# Nanobody replacements against holo-[acyl-carrier-protein] synthase

Target, from the Eubacteriales enzyme: MDITDVFRFEKKLDGSNSAFFNKCFTEDEIRYCESATLLTKKAERYAARFAAKEAVGKALGTGLMSEGVGMQDIEVIKDDRGTPSVKLTGGALAHAEKIGMSSVSISLSHDGGMAGAYCVMLTEK

Starting nanobody (VHH): QVQLVESGGGLVQAGGSLRLSCAASGSTSGIETVGWYRQAPGKQRELVAVIYGGRYPRYADSVEGRSTISSDNAKNTVYLQLSSLKPEDTAVYYCNAVEDFDPFDDKEESYWGQGTQVTVSS

The predicted pose of the binder on its target:
């Protein structure tokens, strides 16, 4: 489980820190997170996605921001039912293929100003 | 529906202290997060402090070390204690209460008070 502080994102949003967001999140992720009108809601959306990216990076065995795996290579999306899932591209996809990934699932939670994510990744034998 | 009323503002000399109150009434059981914001003339509203679940306070850098946010659940009231006040703390202070929604849900519900003026003289 990976956990991140929602307030980290509240401060960055209040301070107009666009470079951080453009580095860590895809355009589609930013569009969704910013579609909320409330600072706290935006921050929760971003924090959950950040935690998810960290969890997926650990499941890939690369960690974050190394070996050609960028934060934007792990995109948190909503499926047709509104359920969170991930889309891998670039270095993340390359590593997933290298290890023989057959599926990846994420689960997200939040409580008390913290956002958390779990990642379960299955590989073929 | 939730209604918020801020109080405790006023005129205070630099170096002084104030305690602001945000009293909530109505259907308050769904409120997860209460924050204090401020807006000085000609500036955008900025975050001051927030308390998550009535238990976990966080502070903006501008007030870190000289503010305390706390919750009294029996009174449905959140307090912001400000000390070592400076002229740049002069603003209208607003509280905001946010309901607990799933971060992937499109739903959001929040409430704002009407504000309370804090004026810090030098």
């Amino acid at each position: 489980m990976d956990i991140t502080d929602v307030f980290r994102f509240e401060k960055k949003l209040d301070g107009s820190n666009s470079a951080f967001f453009n580095k860590c999140f895809t355009e589609d992720e930013i569009r969704y997170c910013e579609s909320a009108t409330l600072l706290t809601k935006k921050a929760e959306r971003y924090a959950a996605r950040f935690a998810a990216k960290e969890a997926v990076g650990k499941a890939l065995g690369t960690g974050l921001m190394s070996e050609g795996v960028g934060m934007q290579d792990i995109e948190v999306i909503k499926d047709d039912r509104g359920t969170p899932s991930v889309k891998l591209t670039g270095g993340a996809l390359a590593h997933a293929e290298k290890i023989g990934m057959s599926s990846v699932s994420i689960s997200l939670s939040h409580d008390g100003g913290m956002a958390g994510a779990y990642c379960v990744m299955l590989t073929e034998k | 529906q939730v209604q918020l009323v801020e109080s405790g503002g006023g005129l205070v000399q630099a170096g002084g202290s104030l305690r602001l109150s945000c009293a909530a009434s109505g259907s308050t059981s769904g409120i997860e997060t209460v924050g204090w914001y401020r807006q000085a003339p000609g500036k955008q509203r900025e975050l001051v402090a927030v308390i998550y679940g009535g238990r976990y306070p966080r502070y903006a850098d501008s007030v870190e070390g000289r503010s305390t946010i706390s919750s009294d659940n029996a009174k449905n009231t959140v307090y912001l204690q400000l000390s070592s006040l400076k002229p740049e703390d002069t603003a209208v202070y607003y509280c905001n209460a946010v309901e607990d929604f799933d971060p992937f849900d499109d739903k959001e519900e929040s409430y704002w008070g009407q504000g309370t003026q804090v004026t810090v003289s030098s």

The site on the synthase included a helix carrying Phe7 and Glu10, a loop from Ala36 to Leu38, and a strand and turn from Leu108 to Gly113. It also took in the target's basic residues Lys41, Arg45, Arg49 and Lys78. The nanobody approached with its CDR loops and part of its framework.

All structures and binding effects here came from calculation, with nothing measured. Numbering is sequential along each chain and follows no antibody scheme. Each mutant was compared with its parent, the best design up to that point.

## 1. Phe104→Asp

Phe104→Asp in CDR3 improved predicted binding. The phenyl ring had rested against target Arg49, Val76, Lys78, Pro84 and Leu108. Aspartate kept the backbone hydrogen bonds to target Tyr32 and Lys78, and added a salt bridge to Arg49 and a side-chain hydrogen bond to Tyr32. This basic patch apparently suited a carboxylate better than a ring. The mutant became the parent.

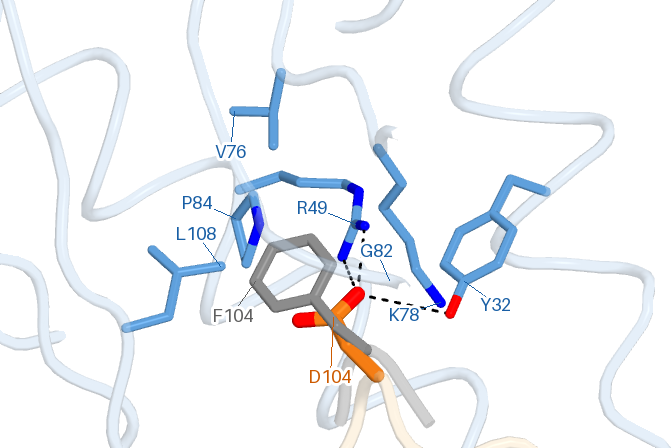
Phe104→Asp near target Tyr32, Arg49 and Lys78, with the old side chain gray, the new one orange and target residues blue. In every panel, a dashed line is a polar contact in that particular model; a bond that most other predictions lack is treated as absent in the text.

## 2. Asp102→Pro

Asp102→Pro in CDR3 was predicted to be neutral, and the parent stayed. Both residues made a backbone hydrogen bond to target Lys41, which suggests that the acidic side chain contributed little.

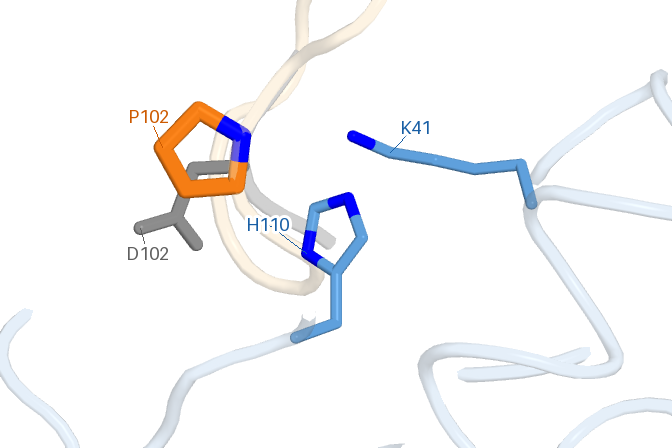
Asp102→Pro beside target Lys41 and His110.

## 3. Asp104→Ile + Glu108→Arg + Ser110→Ala

With Asp104→Ile + Glu108→Arg + Ser110→Ala, predicted binding fell sharply, and the nanobody could not be placed reliably. In the parent, Asp104 paired with target Arg49, Glu108 hydrogen-bonded to target Thr37 and Leu38, and Ser110 leaned on that leucine. Losing both CDR3 acids near a basic surface was a plausible cause, though no replacement was isolated.

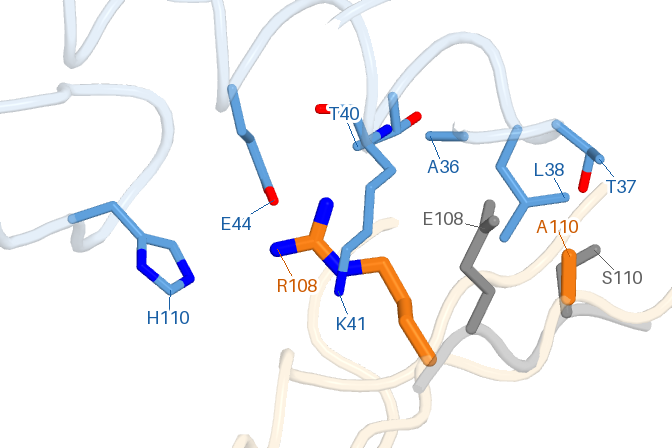
Glu108→Arg + Ser110→Ala overlaid on the parent's pose, near target Thr37, Leu38 and Lys41.

## 4. Pro103→Trp

The modelled interaction got weaker with Pro103→Trp. This CDR3 proline had touched target Glu44, Arg45 and His110. Tryptophan reached further, to target Leu108, Ser109 and Ala115, but lost the backbone hydrogen bond to Arg45, while binder Asp100 lost its bond to His110. The bulky ring may have disturbed the loop more than its extra contact repaid.

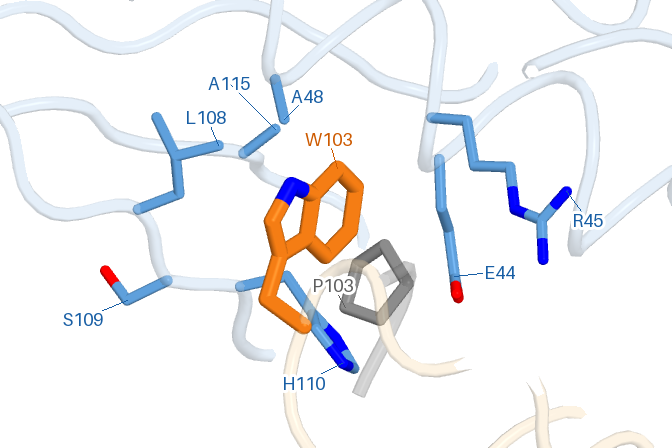
Pro103→Trp among target Glu44, Arg45, Leu108 and His110.

## 5. Gly53→Asn

Gly53→Asn in CDR2 left predicted binding essentially unchanged and was not adopted here. Glycine had no consistent partner, whereas asparagine hydrogen-bonded to target Asp111. Binder Glu32 also came close to target Glu44, and that repulsion may have offset the new bond.

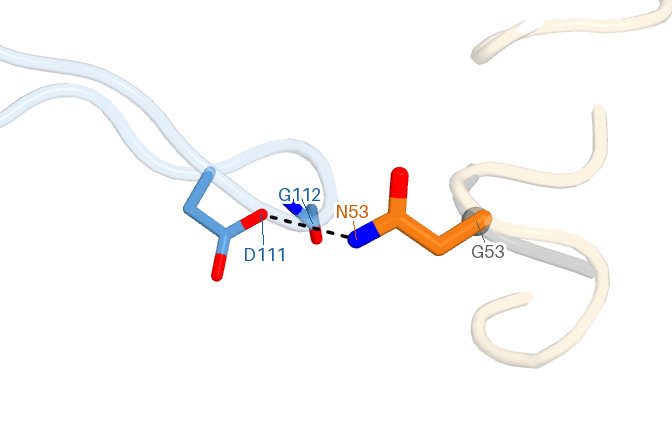
Gly53→Asn next to target Asp111 and Gly112.

## 6. Tyr56→Leu

The Tyr56→Leu mutant was predicted to bind about as well as the parent, which was retained. The CDR2 tyrosine had lain against target Gly112, while leucine only grazed Gly112 and Met114. The ring's contact therefore seemed dispensable.

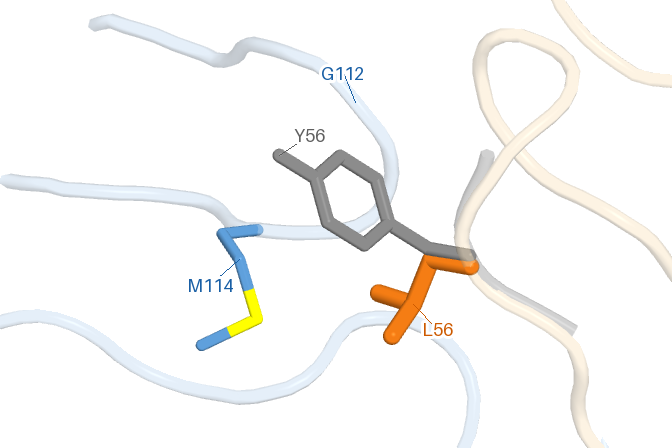
Tyr56→Leu by target Gly112 and Met114.

## 7. Ser110→Gly

Ser110→Gly, late in CDR3, strengthened the modelled interaction and was carried forward. Glycine gave up most of serine's contact with target Leu38, but binder Val98 now met that leucine, and binder Leu47 and Tyr52 gained contact with target Glu10 and Val6, respectively. Removing the side chain may have let the nanobody settle more closely, even though its Pro103 lost contact with target Glu44 and Arg45.

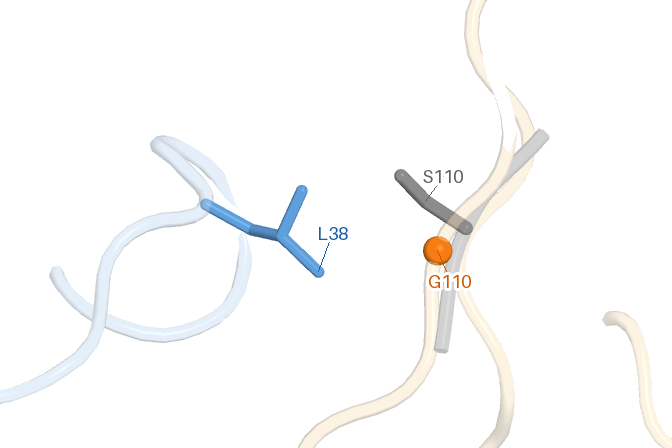
Ser110→Gly beside target Leu38.

## 8. Gly53→Asn + Asp102→Pro + Asp106→Pro

Gly53→Asn + Asp102→Pro + Asp106→Pro was predicted to be beneficial, and all three entered the parent. Asn53 bonded to target Asp111, while Pro102 lost the backbone bond to target Lys41. Pro106 kept a backbone bond to target Arg45 but gave up aspartate's links to Tyr32 and Lys78.

The prolines may have stiffened CDR3 in a suitable shape. The first two replacements had each been neutral on an earlier parent, so the gain could have come from Pro106 or from the combination.

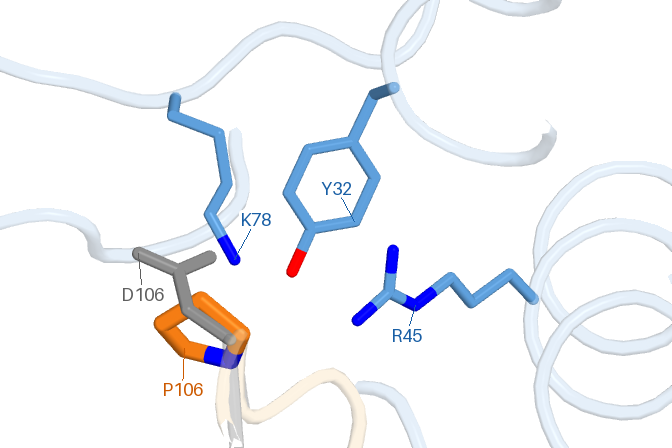
Asp106→Pro with target Tyr32, Arg45 and Lys78.

## 9. Tyr52→Ser + Asn53→Phe + Asp105→Tyr

Predicted binding was greatly reduced by Tyr52→Ser + Asn53→Phe + Asp105→Tyr, and no dependable pose emerged. In the parent's CDR2, Tyr52 lay against target Phe7 and bonded to Glu10, while Asn53 bonded to target Asp111. Serine is probably too short, and phenylalanine too nonpolar, for those roles. Binder Asp105 had held target Arg45 by a backbone bond, and its share in the loss was unclear.

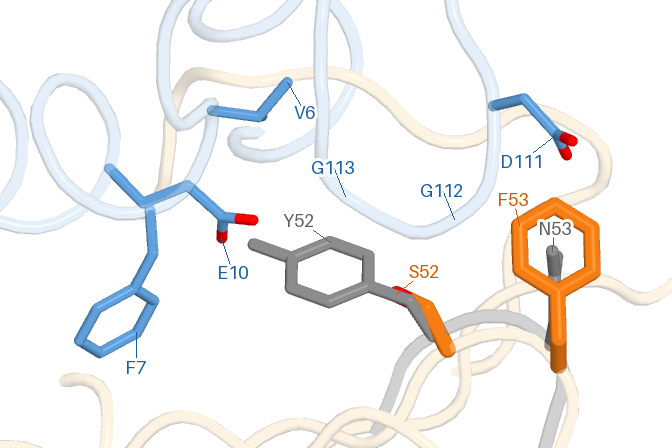
Tyr52→Ser + Asn53→Phe superimposed on the parent's pose, near target Phe7, Glu10 and Asp111.

## 10. Thr33→Ser + Asp105→Trp + Glu108→Tyr

Thr33→Ser + Asp105→Trp + Glu108→Tyr was predicted to be highly deleterious. The complex was too uncertain to show new contacts. Thr33 in CDR1 had touched target Thr40, and the two CDR3 acids had sat by target Arg45 and the Ala36 to Leu38 loop. Large aromatics may have crowded these places while removing useful charge.

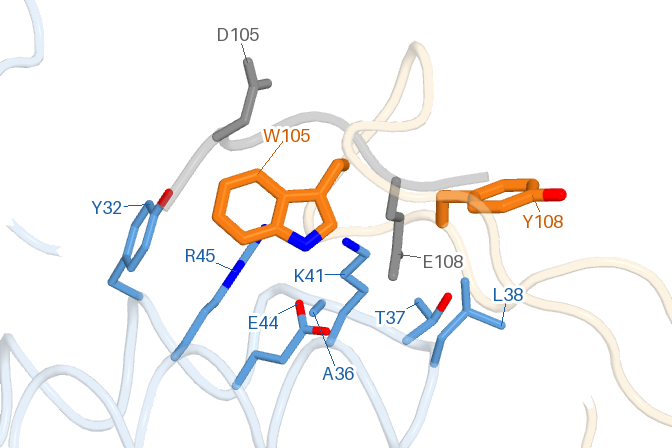
Asp105→Trp + Glu108→Tyr placed on the parent's pose, near target Thr37, Leu38 and Arg45.

## 11. Tyr52→Asp

Tyr52→Asp alone made the modelled interaction much weaker. Aspartate still touched target Gly112 and Gly113, but lost the contact with Phe7 and the hydrogen bond to Glu10. A short acid probably could not cover the target's phenyl ring, and it brought negative charge to an already acidic part of the site.

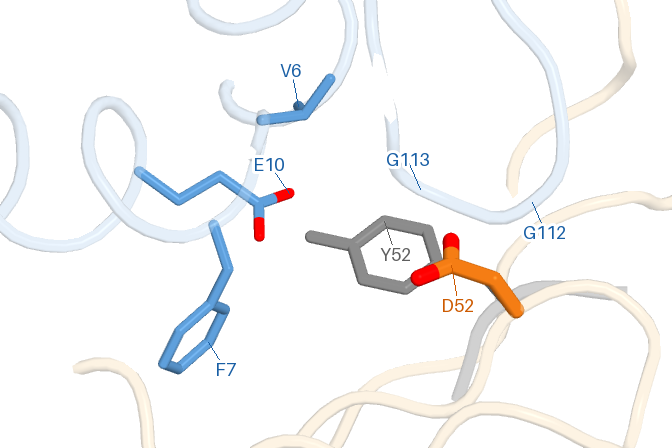
Tyr52→Asp with target Phe7, Glu10, Gly112 and Gly113.

## 12. Glu32→Lys + Lys107→Val + Glu108→Asn

The mutant Glu32→Lys + Lys107→Val + Glu108→Asn was predicted to bind far worse. Lys32 in CDR1 removed an acid from beside target Glu44 and Asp111 but found no steady partner, and binder position 107 remained peripheral. Asn108 touched target Ala36 without glutamate's hydrogen bonds to Thr37 and Leu38, the likeliest cost among the three changes.

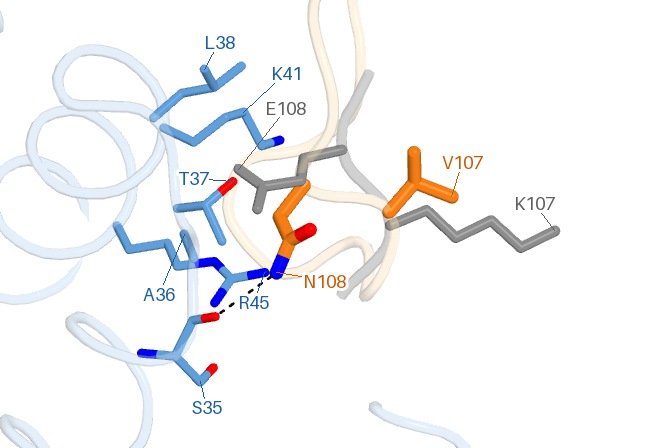
Lys107→Val + Glu108→Asn near target Ala36, Thr37, Leu38 and Arg45.

## 13. Tyr52→Phe + Tyr56→Leu + Pro103→Ile

Tyr52→Phe + Tyr56→Leu + Pro103→Ile reduced predicted binding. Phe52 stayed against target Phe7 but had no hydroxyl for Glu10, and Leu56 only brushed the target's glycine turn. Ile103 touched more of the target than proline had, yet neighbouring Asp104 lost its backbone bond and salt bridge to target Lys78. The polar losses in either loop could have outweighed the added packing.

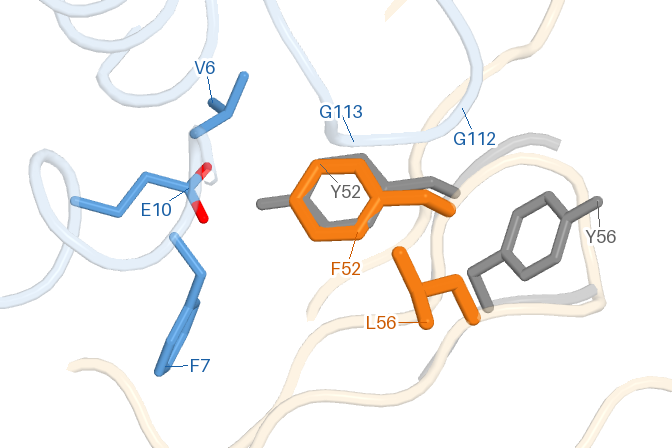
Tyr52→Phe + Tyr56→Leu by target Phe7, Glu10 and Gly112.

## 14. Tyr52→Phe + Phe101→Tyr + Asp104→Asn

A weaker modelled interaction followed Tyr52→Phe + Phe101→Tyr + Asp104→Asn. Tyr101 in CDR3 gained a backbone bond to target Lys41, but Phe52 lost hold of target Phe7 and Glu10. Asn104 preserved its backbone bonds without the salt bridges to target Arg49 and Lys78. This fit a role for the charge, although the change at 52 confounded the comparison.

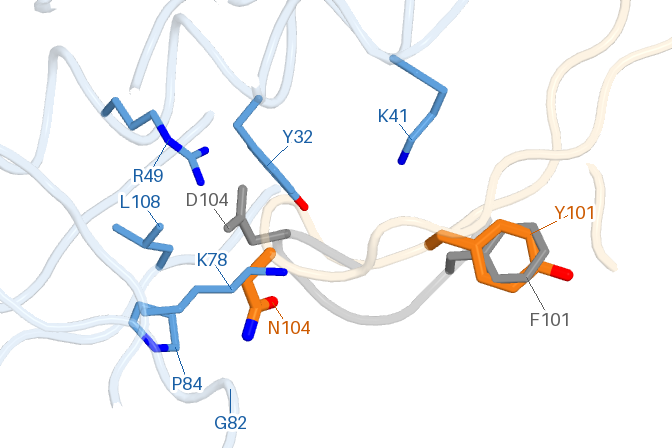
Phe101→Tyr + Asp104→Asn with target Lys41, Arg49 and Lys78.

## 15. Asp100→Asn + Asp104→Ile + Lys107→Leu

Predicted binding dropped steeply with Asp100→Asn + Asp104→Ile + Lys107→Leu, which yielded no trustworthy complex. Asp100 had bonded to target His110, and Lys107 had hardly met target Arg45. Isoleucine could not reproduce the salt bridges of Asp104, a likely but unproven contributor.

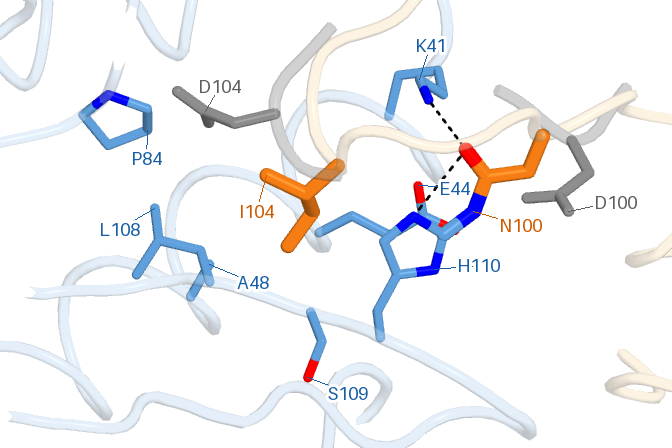
Asp100→Asn + Asp104→Ile mapped onto the parent's pose, near target Lys41, Leu108 and His110.

## 16. Arg58→Phe + Asp104→Met + Pro106→Trp

Arg58→Phe + Asp104→Met + Pro106→Trp was predicted to be strongly deleterious, and the nanobody took a different pose. Arg58 in CDR2 had paired with target Asp5, and Asp104 with the basic patch. Their replacements both lay by target Lys23, while Trp106 had no lasting contact. Removing salt bridges from both loops may have undone the original orientation.

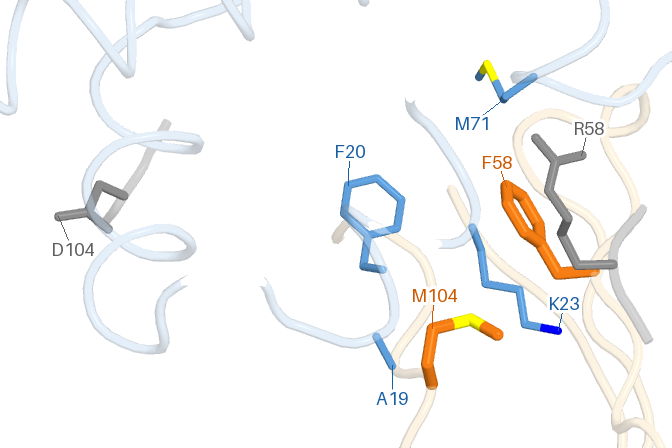
Arg58→Phe + Asp104→Met near target Ala19, Phe20, Lys23 and Met71, with the parent overlaid on the new pose.

## 17. Tyr52→Gln + Tyr56→Phe + Tyr59→Phe

The CDR2 mutant Tyr52→Gln + Tyr56→Phe + Tyr59→Phe was predicted to bind much worse. The phenylalanines roughly preserved the old contacts. Gln52, however, touched only target Gly113, and binder Asn53 lost its bond to target Asp111. As in mutant 11, the missing ring at 52 was a likely cause.

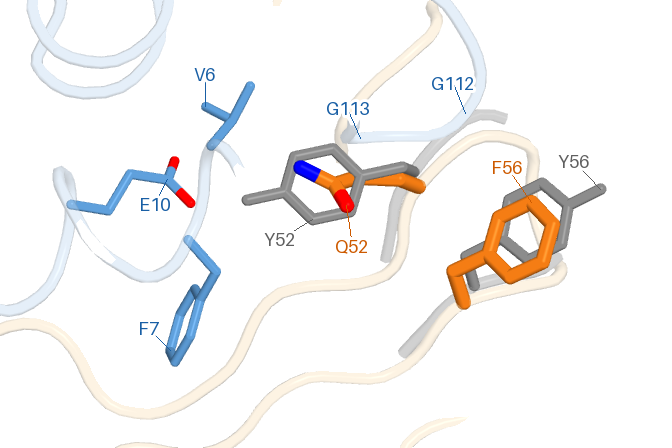
Tyr52→Gln + Tyr56→Phe beside target Phe7, Glu10, Gly112 and Gly113.

## 18. Glu99→Gly

Glu99→Gly in CDR3 weakened the modelled interaction. Both residues only skimmed target Lys41, so direct contact did not explain the result. Binder Asp104 lost its salt bridge to target Arg49, hinting that glycine loosened or reshaped the loop.

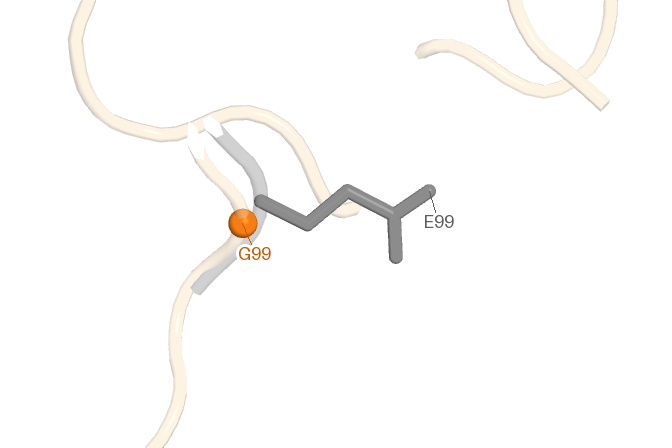
Glu99→Gly, with no target residue near enough to be drawn.

## What the target wants from a binder

Mutant 8 was the best design overall and was predicted to bind far better than the start, with a confidently modelled interface. It carried Gly53→Asn + Asp102→Pro + Phe104→Asp + Asp106→Pro + Ser110→Gly.

Final nanobody: QVQLVESGGGLVQAGGSLRLSCAASGSTSGIETVGWYRQAPGKQRELVAVIYNGRYPRYADSVEGRSTISSDNAKNTVYLQLSSLKPEDTAVYYCNAVEDFPPDDPKEEGYWGQGTQVTVSS

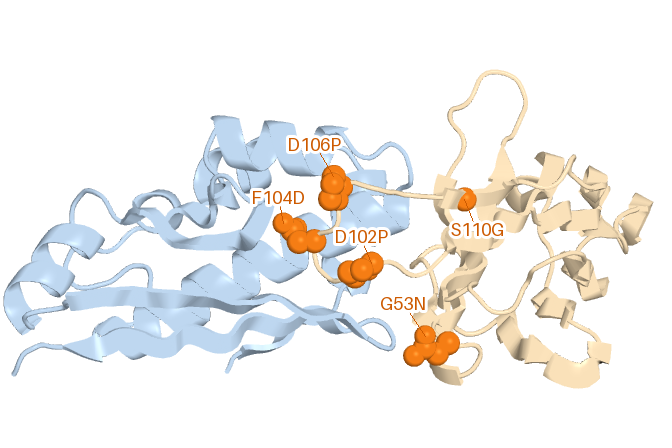
The final complex, with the target pale blue, the nanobody pale orange and side chains that differ from the start as orange spheres.

The predictions most clearly favor aspartate at binder position 104, facing target Arg49 and Lys78, and tyrosine at 52, covering target Phe7 and bonding to Glu10. Combined mutants also support keeping Glu108 against the target's Thr37 loop and, more tentatively, Arg58 opposite target Asp5. Elsewhere in CDR3, they favor Gly110, Pro103 and Glu99, probably for fit and loop shape. Pro102 and Pro106 were favored as a set with Asn53, while position 56 tolerated leucine.

The changes to avoid are a small or polar non-aromatic residue at binder position 52, added bulk at 103 and glycine at 99. Every mutant that removed the acid at 104 or 108, or put an aromatic at 105, was also predicted to bind worse, though each carried other replacements too.